The target is a heavy-metal-associated domain-containing protein from Acetobacteraceae.

Target sequence, possibly a single domain (residues named without a prefix): MLNFRISDMHCDGCVRSLTRAVQSLDPSATLTADLETHRVTVSTSASAAAVTTAFEDAGYDVEAAD

Starting antibody Fv (heavy chain H: and light chain L:, each numbered sequentially): VH: QVQLQESGPGLVKPSETLSLTCTVSGGSISSGYYSSGWIRQPPGKGLEWIGSIYSSGSTFYNPSLKSRVTISVDTSKNQFSLKMNSMTAADTAVYYCARVEQPKTITTTNPYTYYKEYWGQGTLVTVSS VL: QSALTQPPSVSGAPGQRVAISCTGSSANIRKYFDFHWYQQLPRTAPKLLIYGDDKRPSGVPDRFSGSQSGTSASLVITGLQPEDEADYFCQSLYAPPIHKVFGTGTKVTVL

Here is the predicted structure of the unmutated complex.
Amino acid sequence: MLNFRISDMHCDGCVRSLTRAVQSLDPSATLTADLETHRVTVSTSASAAAVTTAFEDAGYDVEAAD
Amino acid sequence: QVQLQESGPGLVKPSETLSLTCTVSGGSISSGYYSSGWIRQPPGKGLEWIGSIYSSGSTFYNPSLKSRVTISVDTSKNQFSLKMNSMTAADTAVYYCARVEQPKTITTTNPYTYYKEYWGQGTLVTVSS
Amino acid sequence: QSALTQPPSVSGAPGQRVAISCTGSSANIRKYFDFHWYQQLPRTAPKLLIYGDDKRPSGVPDRFSGSQSGTSASLVITGLQPEDEADYFCQSLYAPPIHKVFGTGTKVTVL
């Protein structure tokens, strides 16, 4: 489980966009987002660095994983 | 039963600041995650999103308007507001407030489990010297 | 600058099918997602018809349907009725930065 904070994630559409980005790395990846805290939990075999790059390429500012 | 109503001046002079308020009323206000936003429509033309403020406190603005727009909330009055600086004739439009209610938690397998959207009736703002 | 292009007008007889396209303009960066559709009757506020590409709010008839492919979306109205005569707008998210973009609008005329 990888944890991120993405301050510009604010709606369902953002979560769908982030999901597409991580599933391009790992088609079996799943994602849970809390829109109020801007926190994202990703279940994936991909590395935190690879996921961060994919989210940034999708246009999001990503803060460190826990 | 949620209702939105815009209020504010219908006439603004060039270079001055527009200030509009949207009052939210009706039955119970949802305790879920929500956004409060402004959209405008010049007469006979299309819609333009201005910006939104979320229940988290986060604000997001149209990049073409960002430098002159502020959206704020007064929760004690159940209101949110728009301020837009440096008004010109190109800013003449009907201004709508809108509210979106959705879950605060979204999963890959369960997107859009709840989505409600409410609009005010709109208020015409004319920018004229 | 982001933009969504729609045909200015479409028309159909009662009972017919009409389709409205909504197409993004950016070639180099994948940018448009999460399409919504709105109906605007004369002198009224827009009303949500479709959200999240293909979902209908409660109270919207199933003759309205949406779909999405790439930087393009489509609204289809089947069984066209006189009360469907209105302006229709698509709306998507665009990134970067995250913001909402409306389409140019389409007038539907019922013949």

Every structure here is predicted, and every verdict on binding is computed from those models rather than measured.

Q: L:Asp34, in CDR-L1, rests against Gly13 and forms a salt bridge with Arg16. Is L:D34E predicted to help or harm binding?

A: Neither, really, so the starting design remains the current lead. The longer glutamate hydrogen-bonds to the Gly13 backbone, but gives up the salt bridge and brings its negative charge near Asp12. The gain and the costs may roughly cancel.

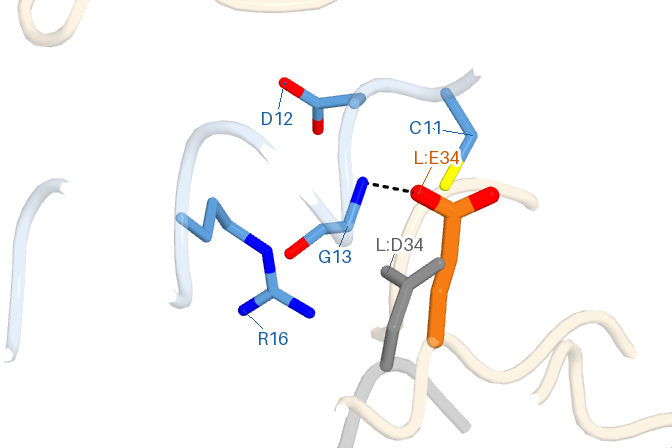
L:D34E, with the old side chain in gray, the new one in orange, and target residues Cys11, Asp12, Gly13 and Arg16 in blue. These views use one predicted model apiece and draw its polar contacts as dashes; the text follows the consensus of the predictions, so the two can differ.

Q: Neither H:Thr113 in CDR-H3 nor L:Lys31 in CDR-L1 keeps a consistent contact with the target. What do H:T113E and L:K31G together do to predicted binding?

A: They improve it, and this variant becomes the current lead. The L:Gly31 backbone hydrogen-bonds to Ser17, and neighboring L:Tyr32 meets Arg20, while H:Glu113 finds no lasting partner. Removing a lysine may let CDR-L1 settle against this arginine-bearing helix, though neither substitution can be credited alone.

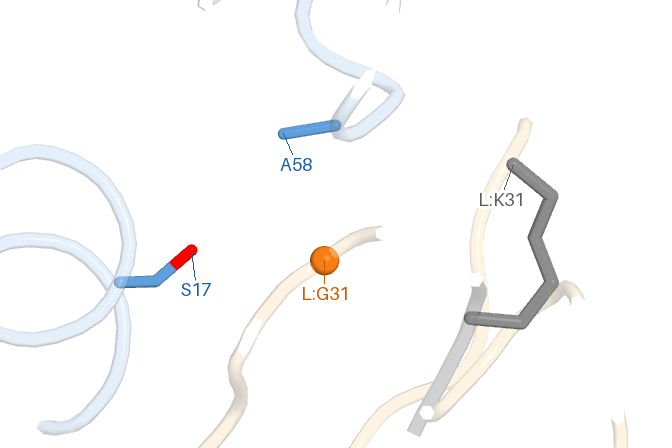
L:K31G near Ser17 and Ala58, with the old binder overlaid on the new pose.

Q: In this lead, L:Asp34 lies against Gly13 and Arg16 and forms salt bridges with Arg16 and Arg20. Is the prediction for L:D34E here better, worse or a tie?

A: Worse. The pose shifts, and the glutamate keeps Arg16 but loses Arg20 and Gly13. It again approaches Asp12, so the extra methylene probably puts the charge in a less favorable spot.

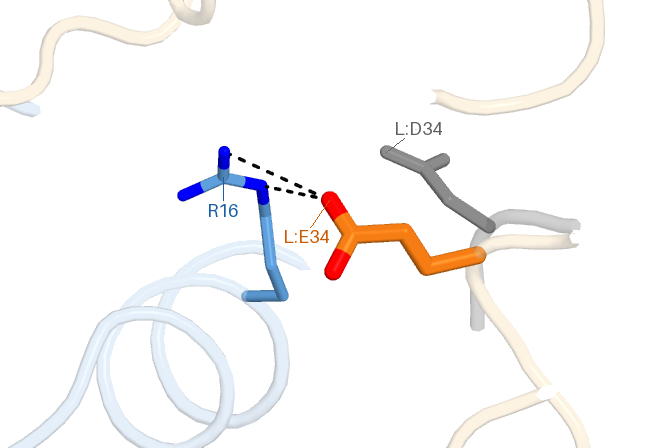
L:D34E beside Arg16, with the old binder overlaid on the new pose.

Q: H:Tyr115, in CDR-H3, leans on Asp12 and hydrogen-bonds to it. Where does H:Y115S stand relative to the current lead in modelled binding?

A: Far behind. Serine still hydrogen-bonds to Asp12 but cannot cover it as the ring does, and H:Tyr33 and H:Ser56 both lose touch with Glu36. A hydroxyl alone appears insufficient here; the aromatic bulk likely helps seat the loop.

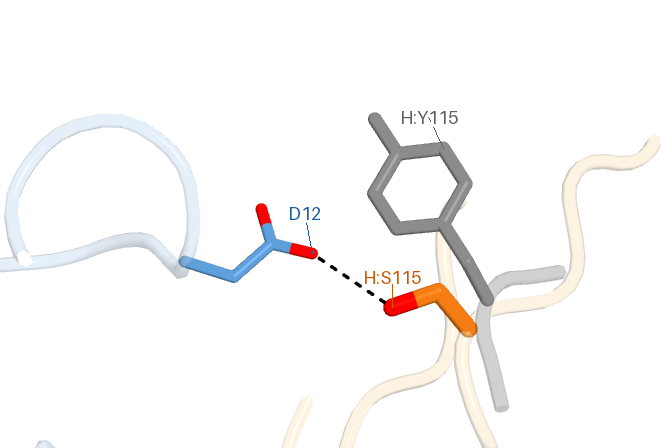
H:Y115S next to Asp12.

Q: H:Thr105, also in CDR-H3, only grazes Thr32, Ala33 and Asp34 on a target strand. Is H:T105V expected to gain or lose affinity?

A: Likely neither; predicted affinity holds, and threonine stays. The similarly sized valine sits more closely against the target's Asp34, but a nonpolar group probably gains little beside a carboxylate.

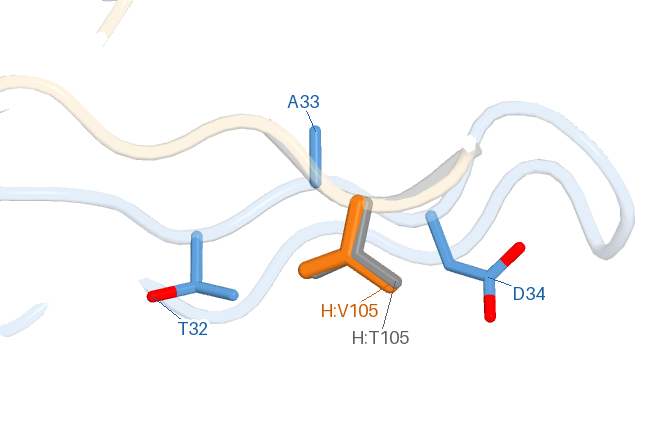
H:T105V alongside target residues Thr32, Ala33 and Asp34.

Q: H:Lys104, in CDR-H3, pairs its backbone with that of Leu35 and forms a salt bridge with Glu36, while L:Arg30 in CDR-L1 brushes Asp57 and Ala58. Do H:K104S and L:R30G together help or harm predicted binding?

A: They harm it. H:Ser104 retains the backbone bond and still meets Glu36, but the salt bridge is gone. L:Gly30 has no stable contact, and the backbone bonds from L:Gly31 to Ser17 and L:Tyr32 to Arg20 disappear. Each substitution removes a positive charge near an acidic target residue, so either could be responsible.

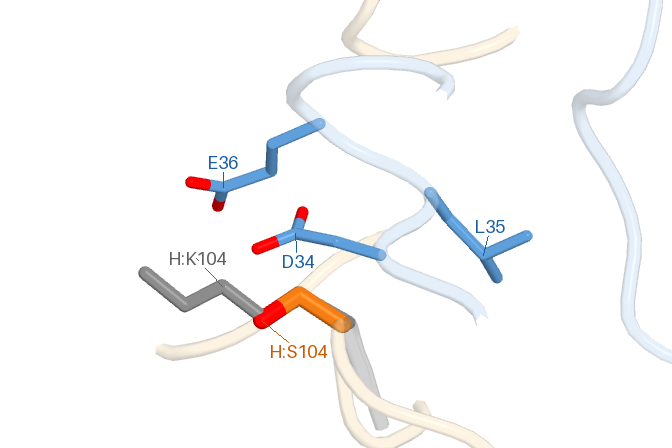
H:K104S with target residues Asp34, Leu35 and Glu36.

Q: H:Tyr115 gives Asp12 both a ring to rest on and a hydrogen bond. What is the computed effect of H:Y115N on binding?

A: It impairs binding. Asparagine makes no lasting contact with the target. With two smaller polar replacements falling short, this position seems to need tyrosine's reach and bulk.

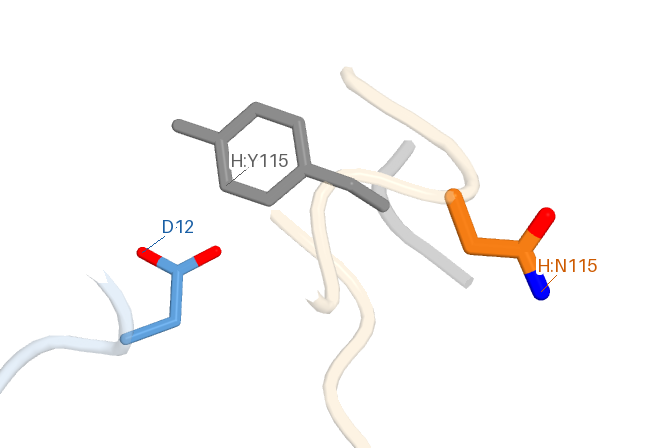
H:Y115N near Asp12.

Q: H:Ser56, in CDR-H2, touches Glu36, and the L:Gly31 backbone hydrogen-bonds to Ser17. Is H:S56N with L:G31K predicted to be better, worse or a tie?

A: Worse. Both contacts go, leaving H:Asn56 skimming His10 and Leu35, and L:Lys31 just reaching Arg20. Restoring a lysine beside that arginine may unsettle CDR-L1, although the asparagine could contribute too.

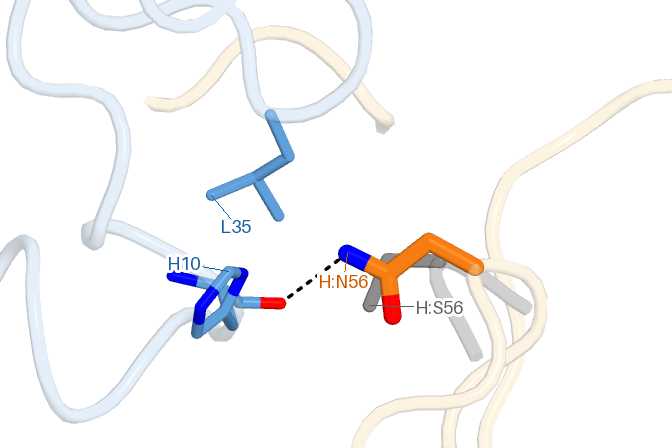
H:S56N near His10 and Leu35, with the old binder overlaid on the new pose.

Q: The backbone of L:Gly52, in CDR-L2, hydrogen-bonds to Arg16. Where does L:G52E stand against the current lead in predicted binding?

A: Far behind. The glutamate forms no salt bridge with Arg16 and merely grazes Asp12. The backbone bond is lost, as are the contacts of H:Pro111 and H:Tyr112 with Arg16. A side chain here probably crowds the arginine's niche, despite the complementary charge.

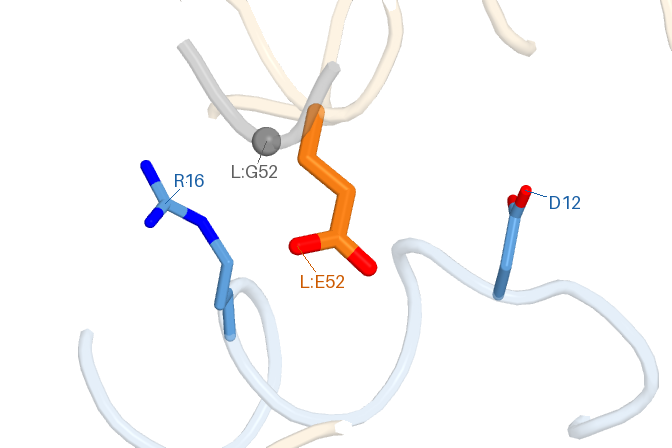
L:G52E with Asp12 and Arg16.

Q: L:Ala95, in CDR-L3, sits against Gly59 in a target loop. Is L:A95V expected to gain or lose affinity?

A: It is predicted to gain affinity, and becomes the current lead. Valine lightly touches Gly13, Cys14, Ser17 and Tyr60. Elsewhere, H:Tyr33 gains a hydrogen bond to His10 and H:Ile106 meets Cys11, though some contacts with Arg16 lapse. The branched side chain may fill spare room and adjust the fit, but no single contact clearly explains the gain.

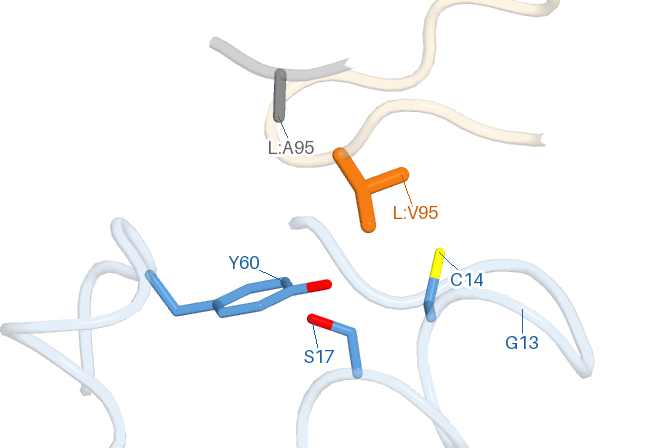
L:A95V among Gly13, Cys14, Ser17 and Tyr60, with the old binder overlaid on the new pose.

Q: H:Tyr33, in CDR-H1, hydrogen-bonds to His10 and lies across His10, Leu35 and Glu36, while H:Ser58 in CDR-H2 just reaches His10. Do H:Y33L and H:S58A together help or harm modelled binding?

A: They harm it greatly. H:Leu33 keeps Leu35 and Glu36 but loses His10, whereas H:Ala58 skims His10 much as serine does. Losing the tyrosine's ring and hydroxyl is the likelier cause, though the pair does not isolate it.

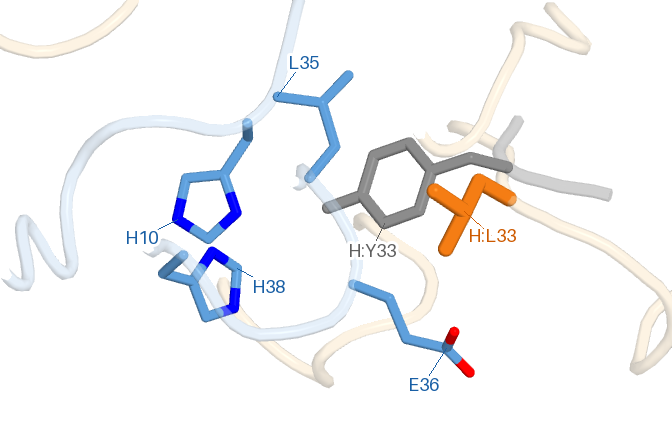
H:Y33L with His10, Leu35, Glu36 and His38.

Q: H:Lys104 still has its backbone bond to Leu35 and its salt bridge with Glu36. What does H:K104A alone do to predicted binding?

A: It impairs binding. Like serine, alanine preserves the backbone bond and touches Glu36 without pairing with its charge. With no second substitution involved, this is firmer evidence that the lysine matters, probably through the salt bridge.

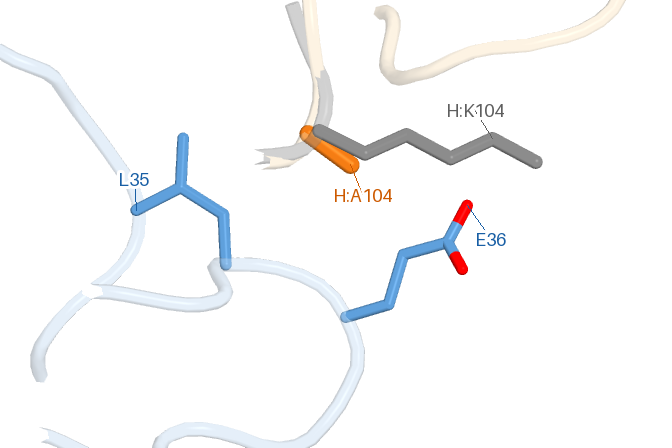
H:K104A beside Leu35 and Glu36.

Q: L:Asp34 now rests on Gly13, hydrogen-bonds to its backbone and forms a salt bridge with Arg16. Is L:D34E computed to be better, worse or a tie in this setting?

A: Worse. Glutamate bonds to the backbones of both Asp12 and Gly13, but leaves Arg16 and approaches the Asp12 carboxylate. An extra hydrogen bond apparently does not repay the poorer arrangement of charges.

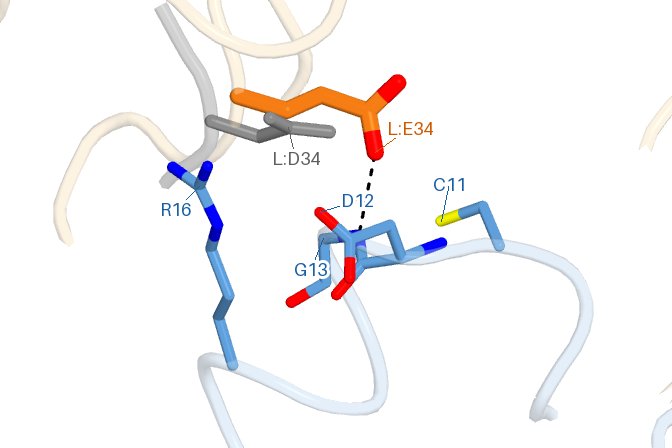
L:D34E with Cys11, Asp12, Gly13 and Arg16.

Q: H:Tyr33 bonds to His10 and also covers Leu35 and Glu36, while L:Gly31 has no consistent contact in this lead. Where does H:Y33F with L:G31L stand in predicted binding?

A: Behind the current lead. H:Phe33 keeps only Glu36, and L:Leu31 finds no partner. The tyrosine hydroxyl may anchor the ring against His10, but replacing a flexible glycine could also strain CDR-L1.

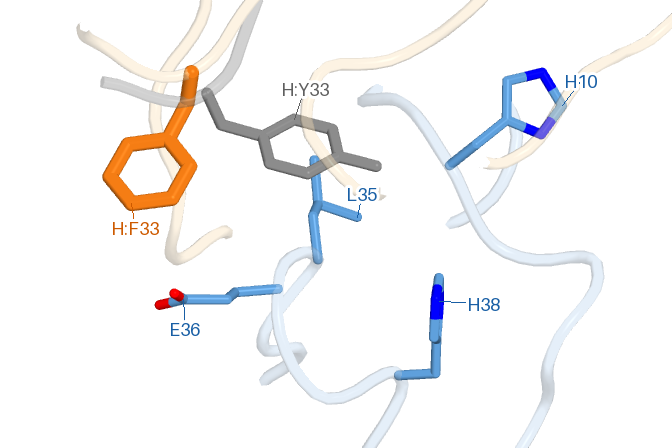
H:Y33F with His10, Leu35, Glu36 and His38.

Q: L:Arg30 brushes Ala58 and Gly59, and L:Leu93 in CDR-L3 lies against Gly13. Is L:R30P with L:L93Y expected to gain or lose affinity?

A: It is predicted to lose a great deal. L:Pro30 settles on Ala58, and L:Tyr93 meets Cys11 and hydrogen-bonds to Asp12. However, the bonds from H:Gln102 to Asp12 and H:Tyr33 to His10 vanish. The large ring may displace heavy-chain contacts, and proline may constrain CDR-L1.

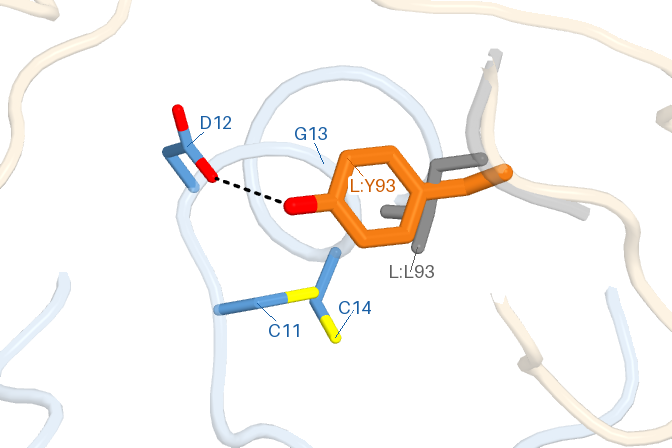
L:L93Y beside Cys11, Asp12, Gly13 and Cys14.

Q: H:Ser56 now skims His10 and His38, and L:Leu93 touches Gly13. Do H:S56T and L:L93F together help or harm computed binding?

A: They harm it. H:Thr56 reaches Glu36, and L:Phe93 trades Gly13 for Cys11. H:Lys104 switches its salt bridge from Glu36 to the target's Asp34, and H:Ile106 loses Cys11. Both variants with a ring at L:93 suggest crowding, though each carries a second substitution.

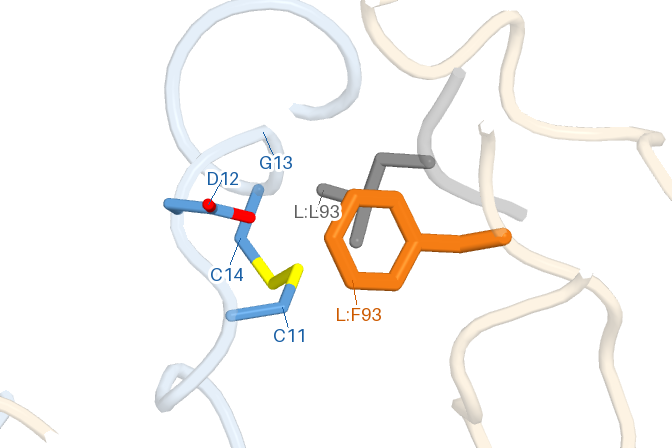
L:L93F beside Cys11, Asp12, Gly13 and Cys14.

Q: H:Pro111, in CDR-H3, makes only glancing contact with Asp12. What is the predicted effect of H:P111I on binding?

A: It improves binding, and the variant becomes the current lead. Isoleucine nestles against Asp12, Val15 and Arg16, while H:Tyr112 regains Arg16 and L:Tyr32 meets Arg16 and Ser17. The larger nonpolar side chain probably fills a gap over the helix, covering Val15 and the hydrocarbon stem of Arg16.

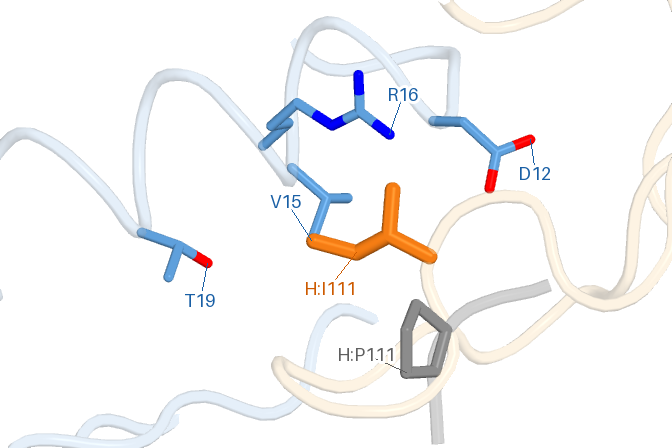
H:P111I with Asp12, Val15, Arg16 and Thr19.

Q: H:Ser56 still grazes His10 and His38, and L:Pro96 in CDR-L3 rests on Gly59 and Tyr60. Is H:S56L with L:P96S predicted to be better, worse or a tie?

A: Far worse. H:Leu56 meets Glu36, but L:Ser96 loses Tyr60 and hardly reaches Gly59, and L:Tyr32 lets go of Arg16 and Ser17. Proline may supply both nonpolar surface and loop rigidity, while leucine may suit an acidic neighbor poorly; their effects cannot be separated.

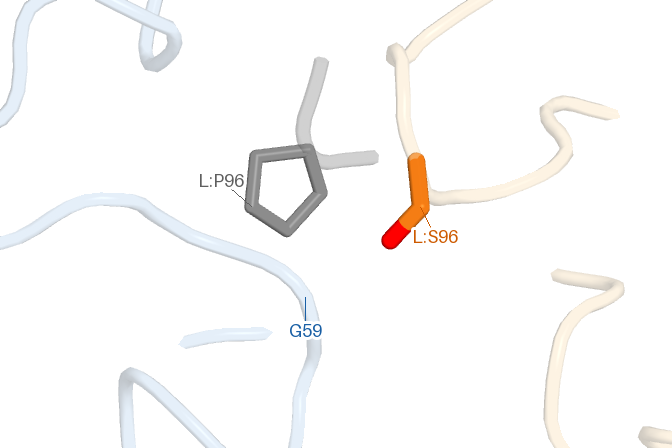
L:P96S near Gly59, with the old binder overlaid on the new pose.

The best design overall carries H:P111I, H:T113E, L:K31G and L:A95V. It is predicted to bind far better than the starting design, and its interface is modelled with confidence.

Final sequence: VH: QVQLQESGPGLVKPSETLSLTCTVSGGSISSGYYSSGWIRQPPGKGLEWIGSIYSSGSTFYNPSLKSRVTISVDTSKNQFSLKMNSMTAADTAVYYCARVEQPKTITTTNIYEYYKEYWGQGTLVTVSS VL: QSALTQPPSVSGAPGQRVAISCTGSSANIRGYFDFHWYQQLPRTAPKLLIYGDDKRPSGVPDRFSGSQSGTSASLVITGLQPEDEADYFCQSLYVPPIHKVFGTGTKVTVL

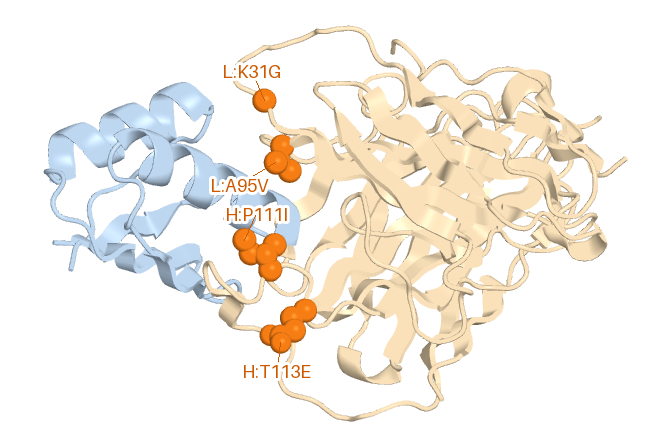
The final complex, with the target in pale blue, the binder in pale orange, and side chains that differ from the start as orange spheres.

Against this target, the predictions favor a CDR-H3 that runs along the strand edge, with H:Lys104, H:Ile106 and H:Thr108 bonding backbone to backbone with Leu35, Ala33 and Leu31. They also favor a positive charge at H:104 for Glu36, a branched nonpolar residue at H:111 over Val15, and tyrosine at H:33 for His10 and at H:115 near Asp12. H:Gln102 and H:Tyr112 add hydrogen bonds to Asp12.

On the light chain, the favored design holds Arg16 with L:Asp34 and L:Asp53, leaves room with glycines at L:31 and L:52, and lays L:Tyr32 along the helix. Compact nonpolar residues at L:95 and L:96 cover Cys14, Gly59 and Tyr60.

The models argue against lengthening the acid at L:34, putting glutamate at L:52, shrinking H:Tyr115 or removing the charge of H:Lys104. Less certainly, because they come only in pairs, rings at L:93, larger residues at H:56 and replacements of H:Tyr33, L:Arg30 or L:Pro96 are also disfavored.